Mutating a minibinder against bacterial glutamyl-tRNA amidotransferase

Target sequence: MSVSEKITTDYKDALKAGDKNKVSVLRMIKSSIKYKEIEKRAPLTDEEVQAVLMSSVKRSKESIEQFSKAGREDLANREKEEMLVVQEYLPTQLGEDEVKKMVQDVIAEEGASGPKDTGRVMKSVMARLKGQADGKLASKIVKALLEA

Starting binder: SKKKSKEEREEVIEEVEELRDLFEGLYEILYREAERNGQEEMIKYLEKQKKIFRAKFKELMKENDKEAIEEAKEEFLKAAKEAEKLLEKLKKQ

Predicted complex (target, then binder):
């Protein structure tokens, strides 16, 4: 079952259960996916769906910070609850230390030694990550390790 | 034929229901973005637009034929393009 199919199934189940929070979140996710599919003129892959979800999580984290600074903890908490729903469809996220170790392993396995190897290492790292970490974080770590 | 019509009707109904969900989701996304930016006037506007589209959708689905469903698709696609423009505008603020 694809990630998109699971989202659609869970949306229908949430409607039947009257789970208004989950219905709202999944409807927004489905719309974001459909919008991207219209631009692409093809269905999204699981990786592309997960990229949409990671972007949503990033926006939610920004909003949580903004609402908290404005003293609107009611809205910040709602964003947190909604973000947890989105995160159900992402693979378990790797911490920075776990990403660093994975990058170190790729560098060693490929015999990479300097900045000219960055593209090759990034390609292997992204394939291995499978959406478990932010691509910008991975890129930062790859550059840092290959520049040393 | 009745056989082709049944299968075509199920596909069109599913597509229209998907378009309805798309609109509801797009308006919820816009609502959240306006809320995040404290844009109360946009929130009021979006509430009105949601009601208008819901009424239009209900009216078009009463026709329960292929022409009404195609008109509903056109209306939903127009609104989706407008929502896209509004979303881009809100994100730049």
């Amino acid at each position: 079952m694809s990630v998109s199919e699971k989202i659609t199934t869970d949306y229908k189940d949430a409607l039947k259960a009257g789970d208004k929070n989950k219905v709202s979140v999944l409807r927004m996710i489905k719309s974001s996916i459909k919008y991207k599919e219209i631009e692409k003129r093809a269905p999204l892959t699981d990786e592309e769906v997960q990229a949409v979800l990671m972007s949503s999580v990033k926006r939610s984290k920004e909003s949580i910070e903004q609402f908290s600074k404005a003293g609107r903890e009611d809205l910040a908490n709602r964003e947190k609850e909604e973000m947890l729903v989105v995160q159900e469809y992402l693979p378990t996220q790797l911490g920075e230390d776990e990403v660093k170790k994975m990058v170190q392993d790729v560098i060693a396995e490929e015999g990479a030694s300097g900045p000219k190897d960055t593209g090759r290492v990034m390609k292997s790292v992204m394939a291995r990550l499978k959406g478990q970490a932010d691509g910008k974080l991975a890129s930062k770590i790859v550059k840092a390790l290959l520049e040393a | 034929s009745k056989k082709k019509s049944k299968e075509e009707r199920e596909e069109v109904i599913e597509e229209v229901e998907e378009l309805r969900d798309l609109f509801e989701g797009l308006y919820e996304i816009l609502y959240r973005e306006a809320e995040r930016n404290g844009q109360e006037e946009m929130i009021k506007y979006l509430e009105k637009q949601k009601k208008i589209f819901r009424a239009k959708f209900k009216e078009l689905m009463k026709e329960n034929d292929k022409e009404a469903i195609e008109e509903a698709k056109e209306e939903f696609l127009k609104a989706a393009k407008e929502a896209e423009k509004l979303l881009e505008k809100l994100k730049k603020q």

The site is a helical surface of glutamyl-tRNA amidotransferase. Binder helix 1 runs from target Y11, past M28 and S31, to a charged patch around R59, R78 and E79, while helix 3 reaches target Y35. Residues are the binder's unless marked as the target's, and the starting binder is the first running best. Every structure and outcome here comes from a model's prediction, with nothing measured by experiment.

1. Problem: Categorise D21Q, G25Q and E33W together: affinity-enhancing, affinity-reducing or affinity-neutral. Solution: Predicted to be strongly affinity-reducing. The variant has no reliable pose, so only the old contacts offer clues. D21 hydrogen-bonds to target Y11, E33 pairs with target R59, and G25 lies close to target M28 and S31, where glutamine may not fit.

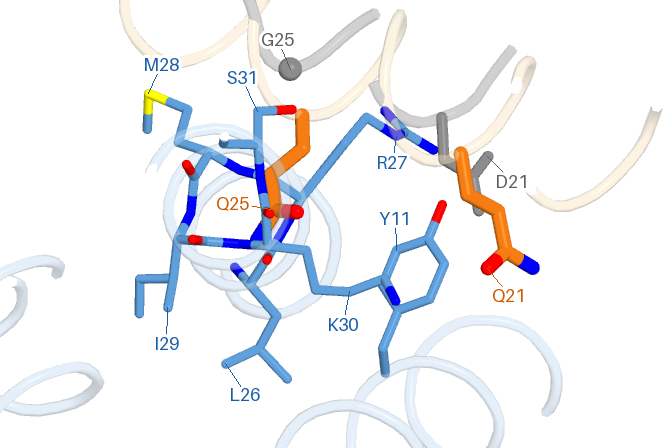
G25Q and D21Q laid onto the earlier pose near target Y11, M28 and S31, with old side chains gray, new ones orange and target residues blue. Each close-up shows one of several predicted models, with close polar atoms joined by dashes; some don't hold up in repeat predictions, and the text doesn't count them.

2. Problem: Is the binder improved by G25A, E35N and E84A? Solution: It appears not; predicted binding worsens sharply, and no convincing complex forms. Asparagine lacks the charge for E35's salt bridge to target R78, and alanine cannot supply E84's hydrogen bond to target Y35.

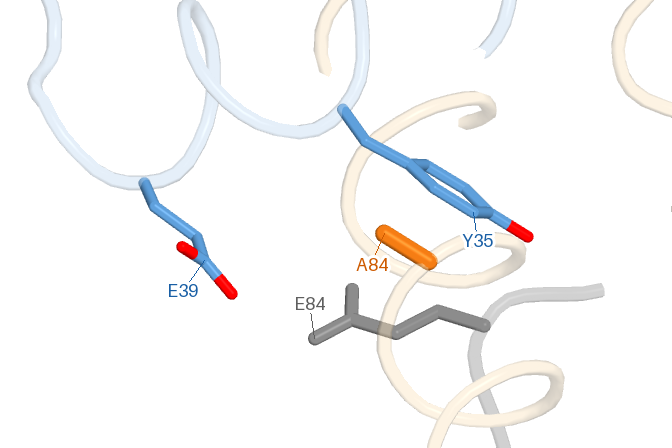
E84A beside target Y35 and E39.

3. Problem: Should the L22S, R32H, R36E variant bind worse than the running best? Solution: Yes, far worse by prediction, with its placement uncertain. Serine offers little to replace L22's packing on target S31 and K34. R32 and R36 pair with target E82 and E79 respectively, which mostly neutral histidine and negative glutamate probably cannot imitate.

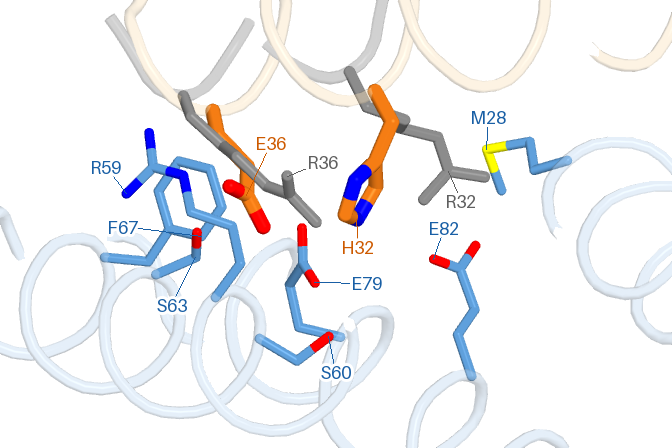
R36E and R32H laid onto the earlier pose near target R59, E79 and E82.

4. Problem: The D21N, E24V, R36E variant and the running best bind about equally. True or false? Solution: False; expected binding is far weaker, and the pose is unresolved. E24 only grazes target R27, while D21N removes a charge near target Y11. R36E again puts an acid near target E79, so repulsion is plausible, though not isolated.

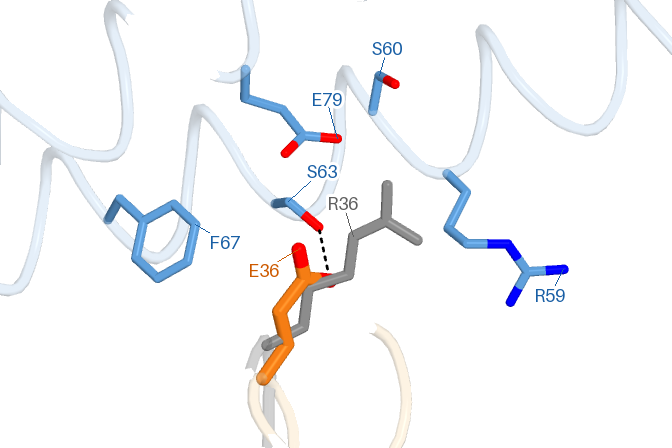
R36E near target R59, S63 and E79.

5. Problem: Categorise the effect of L22H, I29Y and E84R on affinity. Solution: Affinity-reducing, in the model. H22 adds a hydrogen bond to target S31, Y29 keeps target M28 and reaches R59, and R84 still hydrogen-bonds to target Y35. These preserved and added contacts do not explain the decline.

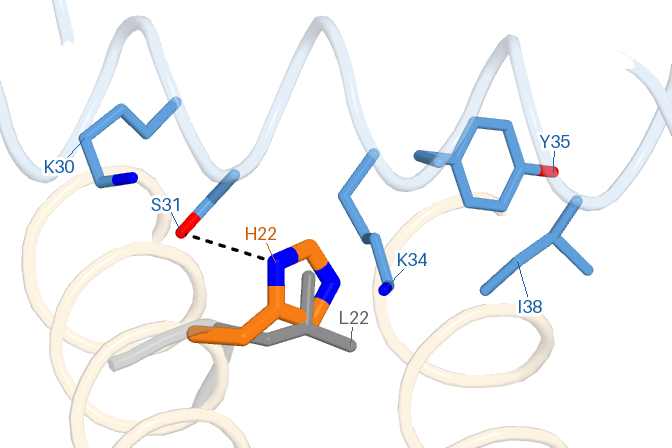
L22H beside target S31 and K34.

6. Problem: Is the binder improved by L26H, N37Q and E84I? Solution: It appears not; predicted binding hardly changes, so the running best stays. H26 shifts its packing from target S31 to Y35, and Q37 brushes target R59. I84 rests on target Y35 without E84's hydrogen bond, and E28 loses its salt bridge to target R27, suggesting neither link is essential.

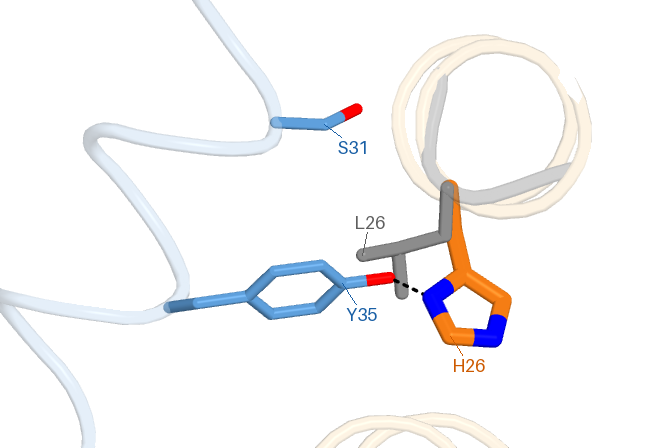
L26H beside target S31 and Y35.

7. Problem: Should the G25F, E35M, E84D variant bind worse than the running best? Solution: Yes, it is modelled as far worse. F25 packs against target M28, S31 and S32, but M35 and D84 lose hold of target R78 and Y35. Although E18 gains a salt bridge to target K34, I29 leaves target M28 and L22 loses its backbone hydrogen bond to target S31. The ring replacing glycine may wedge the helices apart.

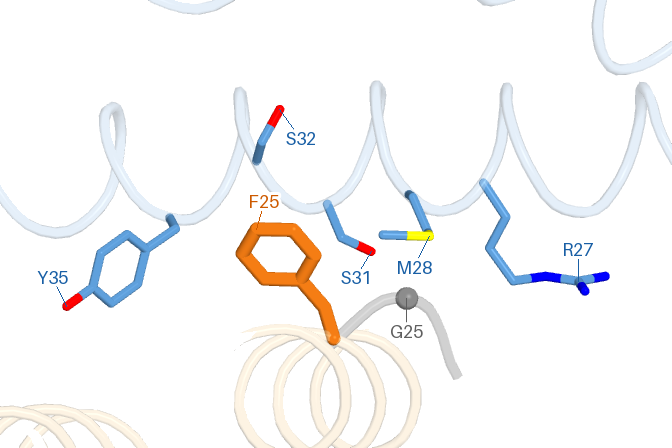
G25F against target M28, S31 and S32.

8. Problem: The E18M, I29L, R32W variant binds about as well as the running best. True or false? Solution: False; it is predicted to bind far worse, without a dependable pose. E18 has little contact to lose, but I29 and R32 both lie on target M28. Leucine reshapes that packing, and tryptophan cannot form R32's salt bridge to target E82.

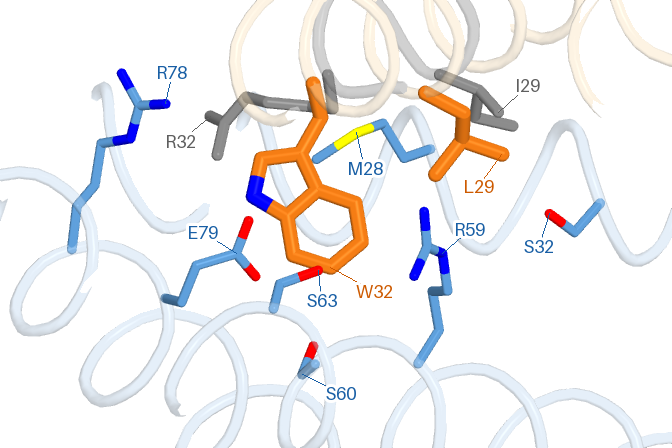
R32W and I29L laid onto the earlier pose near target M28, R78 and E79.

9. Problem: Categorise the effect of D21F, E28K and E35R on affinity. Solution: Strongly affinity-reducing, as computed, with no settled binding position. Phenylalanine lacks D21's hydrogen-bonding group for target Y11. The other mutations replace the acidic partners of target R27 and R78 with positive charges, probably turning attraction into repulsion.

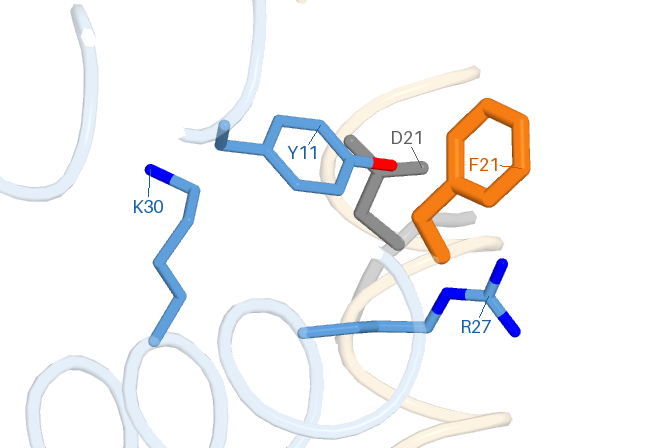
D21F near target Y11, R27 and K30.

10. Problem: Is the binder improved by G25W, L26P and E35Y? Solution: It appears not; predicted binding falls steeply, and the model cannot place the binder securely. Tryptophan may crowd target M28, proline may distort helix 1 beside target S31, and tyrosine gives up the charge facing target R78.

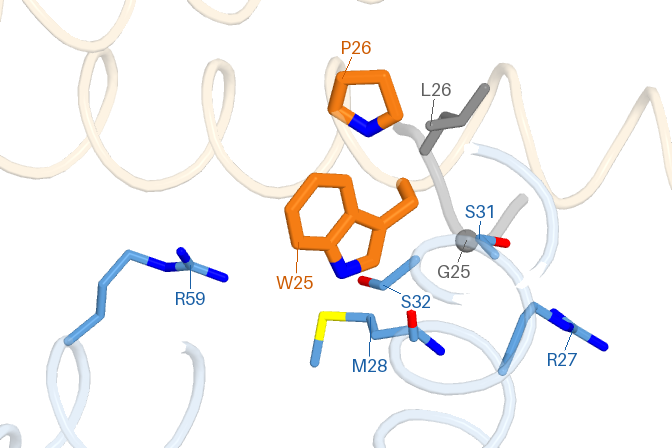
G25W and L26P near target M28, S31 and S32.

11. Problem: Should the E24L, E33M, E35W variant bind worse than the running best? Solution: Yes, the prediction is worse. L24 now packs on target R27, and W35 on target F67 and L75. However, the salt bridges from positions 28, 33 and 35 to target R27, R59 and R78 disappear. Nonpolar packing seems inadequate compensation on this charged surface.

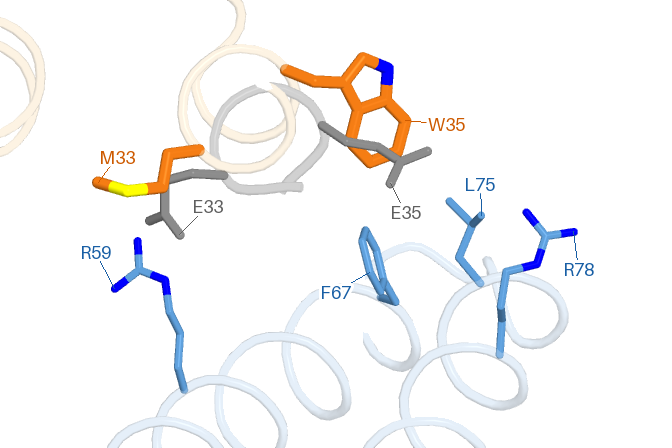
E35W and E33M near target R59, F67, L75 and R78.

12. Problem: The E18F, R32K, E33H variant binds about as well as the running best. True or false? Solution: False; modelled binding is far weaker, and no trustworthy pose emerges. E18 merely skims target K34, whereas E33H removes the acid facing target R59. Lysine keeps R32's charge but may lack the reach and flat tip to serve target M28 and E82 together.

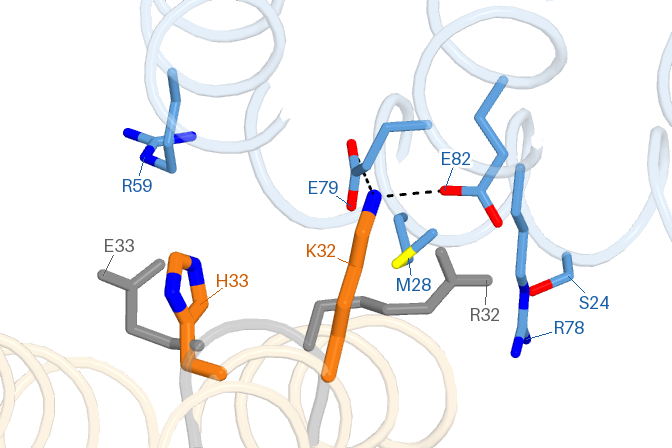
R32K and E33H near target M28, R59 and E82.

13. Problem: Categorise the effect of E18I, L26W and I29T on affinity. Solution: Predicted to be affinity-reducing. I18 makes no lasting contact, W26 keeps the backbone hydrogen bond to target S31 but not the packing, and the smaller, polar T29 scarcely reaches target M28. E35 also loses target R78, suggesting a generally looser helix.

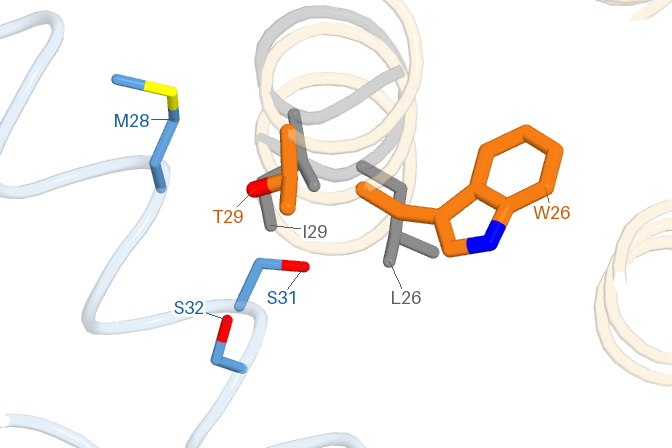
I29T and L26W near target M28 and S31.

14. Problem: Is the binder improved by E24Y, I29H and R36S? Solution: It appears not; predicted binding worsens. Y24 finds no steady partner, while H29 stays on target M28. S36 retains target S63 and F67 but drops R59 and E79. R32 picks up target E79, yet E28 and E33 lose their salt bridges, perhaps tipping the balance.

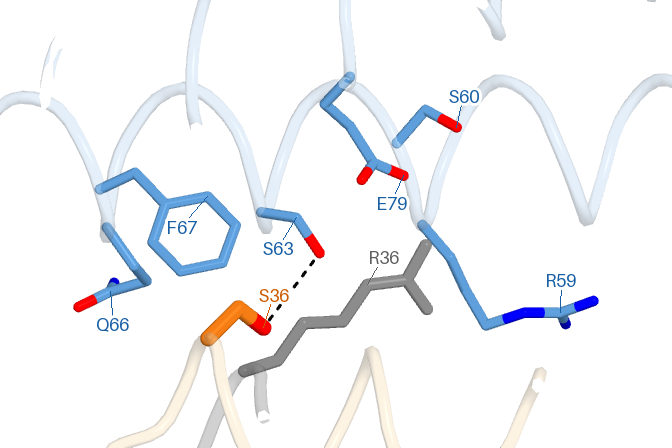
R36S near target S63, F67 and E79.

15. Problem: Should the K3P, L22F, R36K variant bind worse than the running best? Solution: No, it is predicted to bind far better, and becomes the running best. Loop position 3 stays clear of the target. F22 keeps leucine's contacts and extends to target Y35 and I38, surfaces suited to a nonpolar ring, while L26 also gains target Y35. K36 keeps target S63 and F67, adds Q66, and gives up both the E79 salt bridge and the like-charge approach to R59. Broader packing and less repulsion may both help, but neither is isolated.

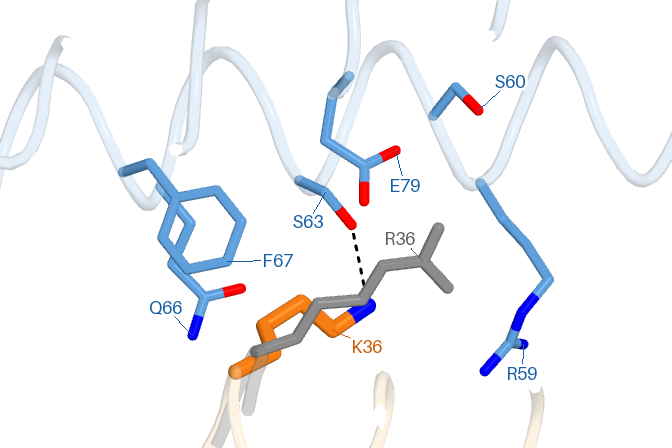
R36K among target R59, S63, Q66 and F67.

16. Problem: The R20E, A80V, L90F variant binds about as well as the new running best. True or false? Solution: False; it is expected to bind better, and all three mutations are carried forward. Positions 20 and 90 have no steady target contact before or after, and V80 in helix 3 just grazes target Y35. Any benefit is probably indirect: D21 gains packing on target R27, L26 on S31 and E84 on Y35, although K81 leaves Y35.

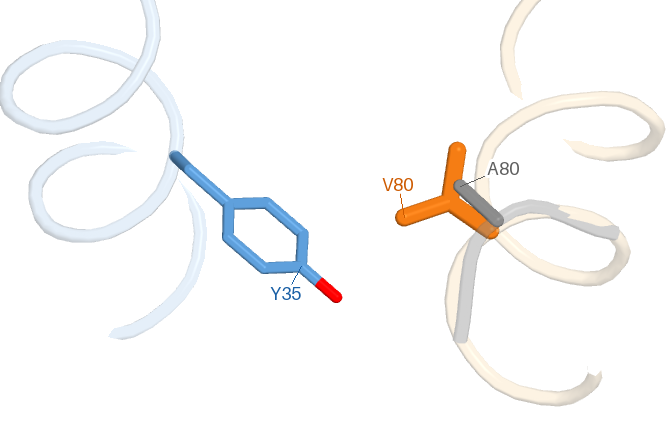
A80V beside target Y35.

17. Problem: Categorise the effect of D21Y, F22Y and E84I on affinity. Solution: Strongly affinity-reducing, by prediction. Y21 loses aspartate's hydrogen bond to target Y11 and salt bridge to R27. Y22 shifts from target Y35 and I38 toward K30, perhaps because its hydroxyl suits the nonpolar patch poorly. I84 keeps only its packing on target Y35, which L26 and L77 both leave.

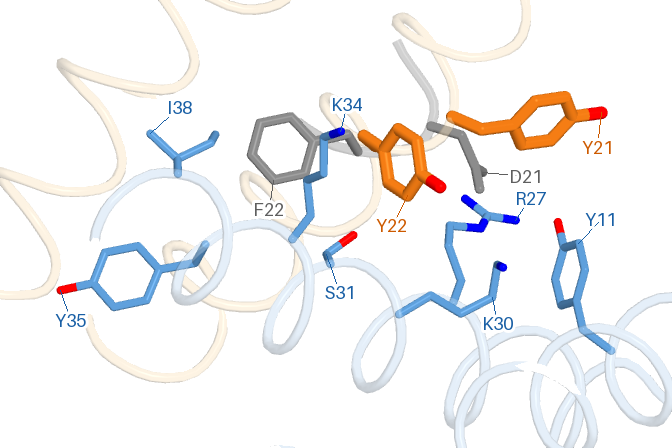
F22Y and D21Y near target Y11, R27, Y35 and I38.

The overall best comes from trial 16 and carries K3P, R20E, L22F, R36K, A80V and L90F. It has a confidently modelled interface and is predicted to bind far better than the start.

Final binder: SKPKSKEEREEVIEEVEELEDFFEGLYEILYREAEKNGQEEMIKYLEKQKKIFRAKFKELMKENDKEAIEEAKEEFLKAVKEAEKLLEKFKKQ

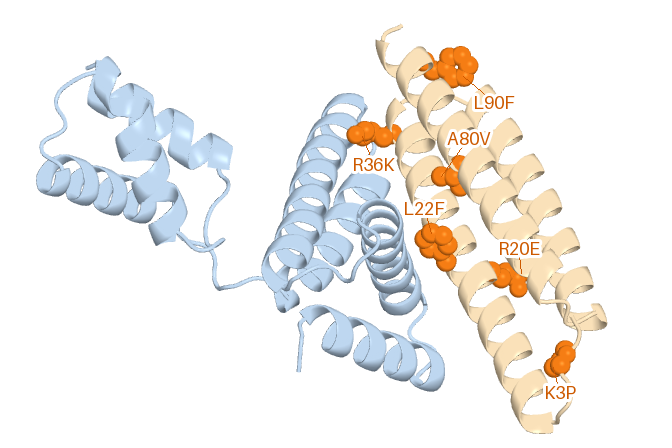
The final complex, with the target pale blue, the binder pale orange and the mutated side chains as orange spheres.

What does this target want? Because mutations come in groups, each preference is an inference. The predictions favor phenylalanine at 22 against target K34, Y35 and I38, with L26, L77 and E84 also gathered around target Y35. They favor aspartate at 21 for target Y11 and R27, glycine at 25 where the helices come close, and isoleucine at 29 on target M28.

At the charged end, they favor arginine at 32 for target E79 and E82, glutamate at 35 for target R78, and lysine at 36 along target S63 and Q66. They disfavor any side chain at 25, polar groups at 22, an acid at 36, and trading the charges at 21, 32, 33 or 35 for bulk.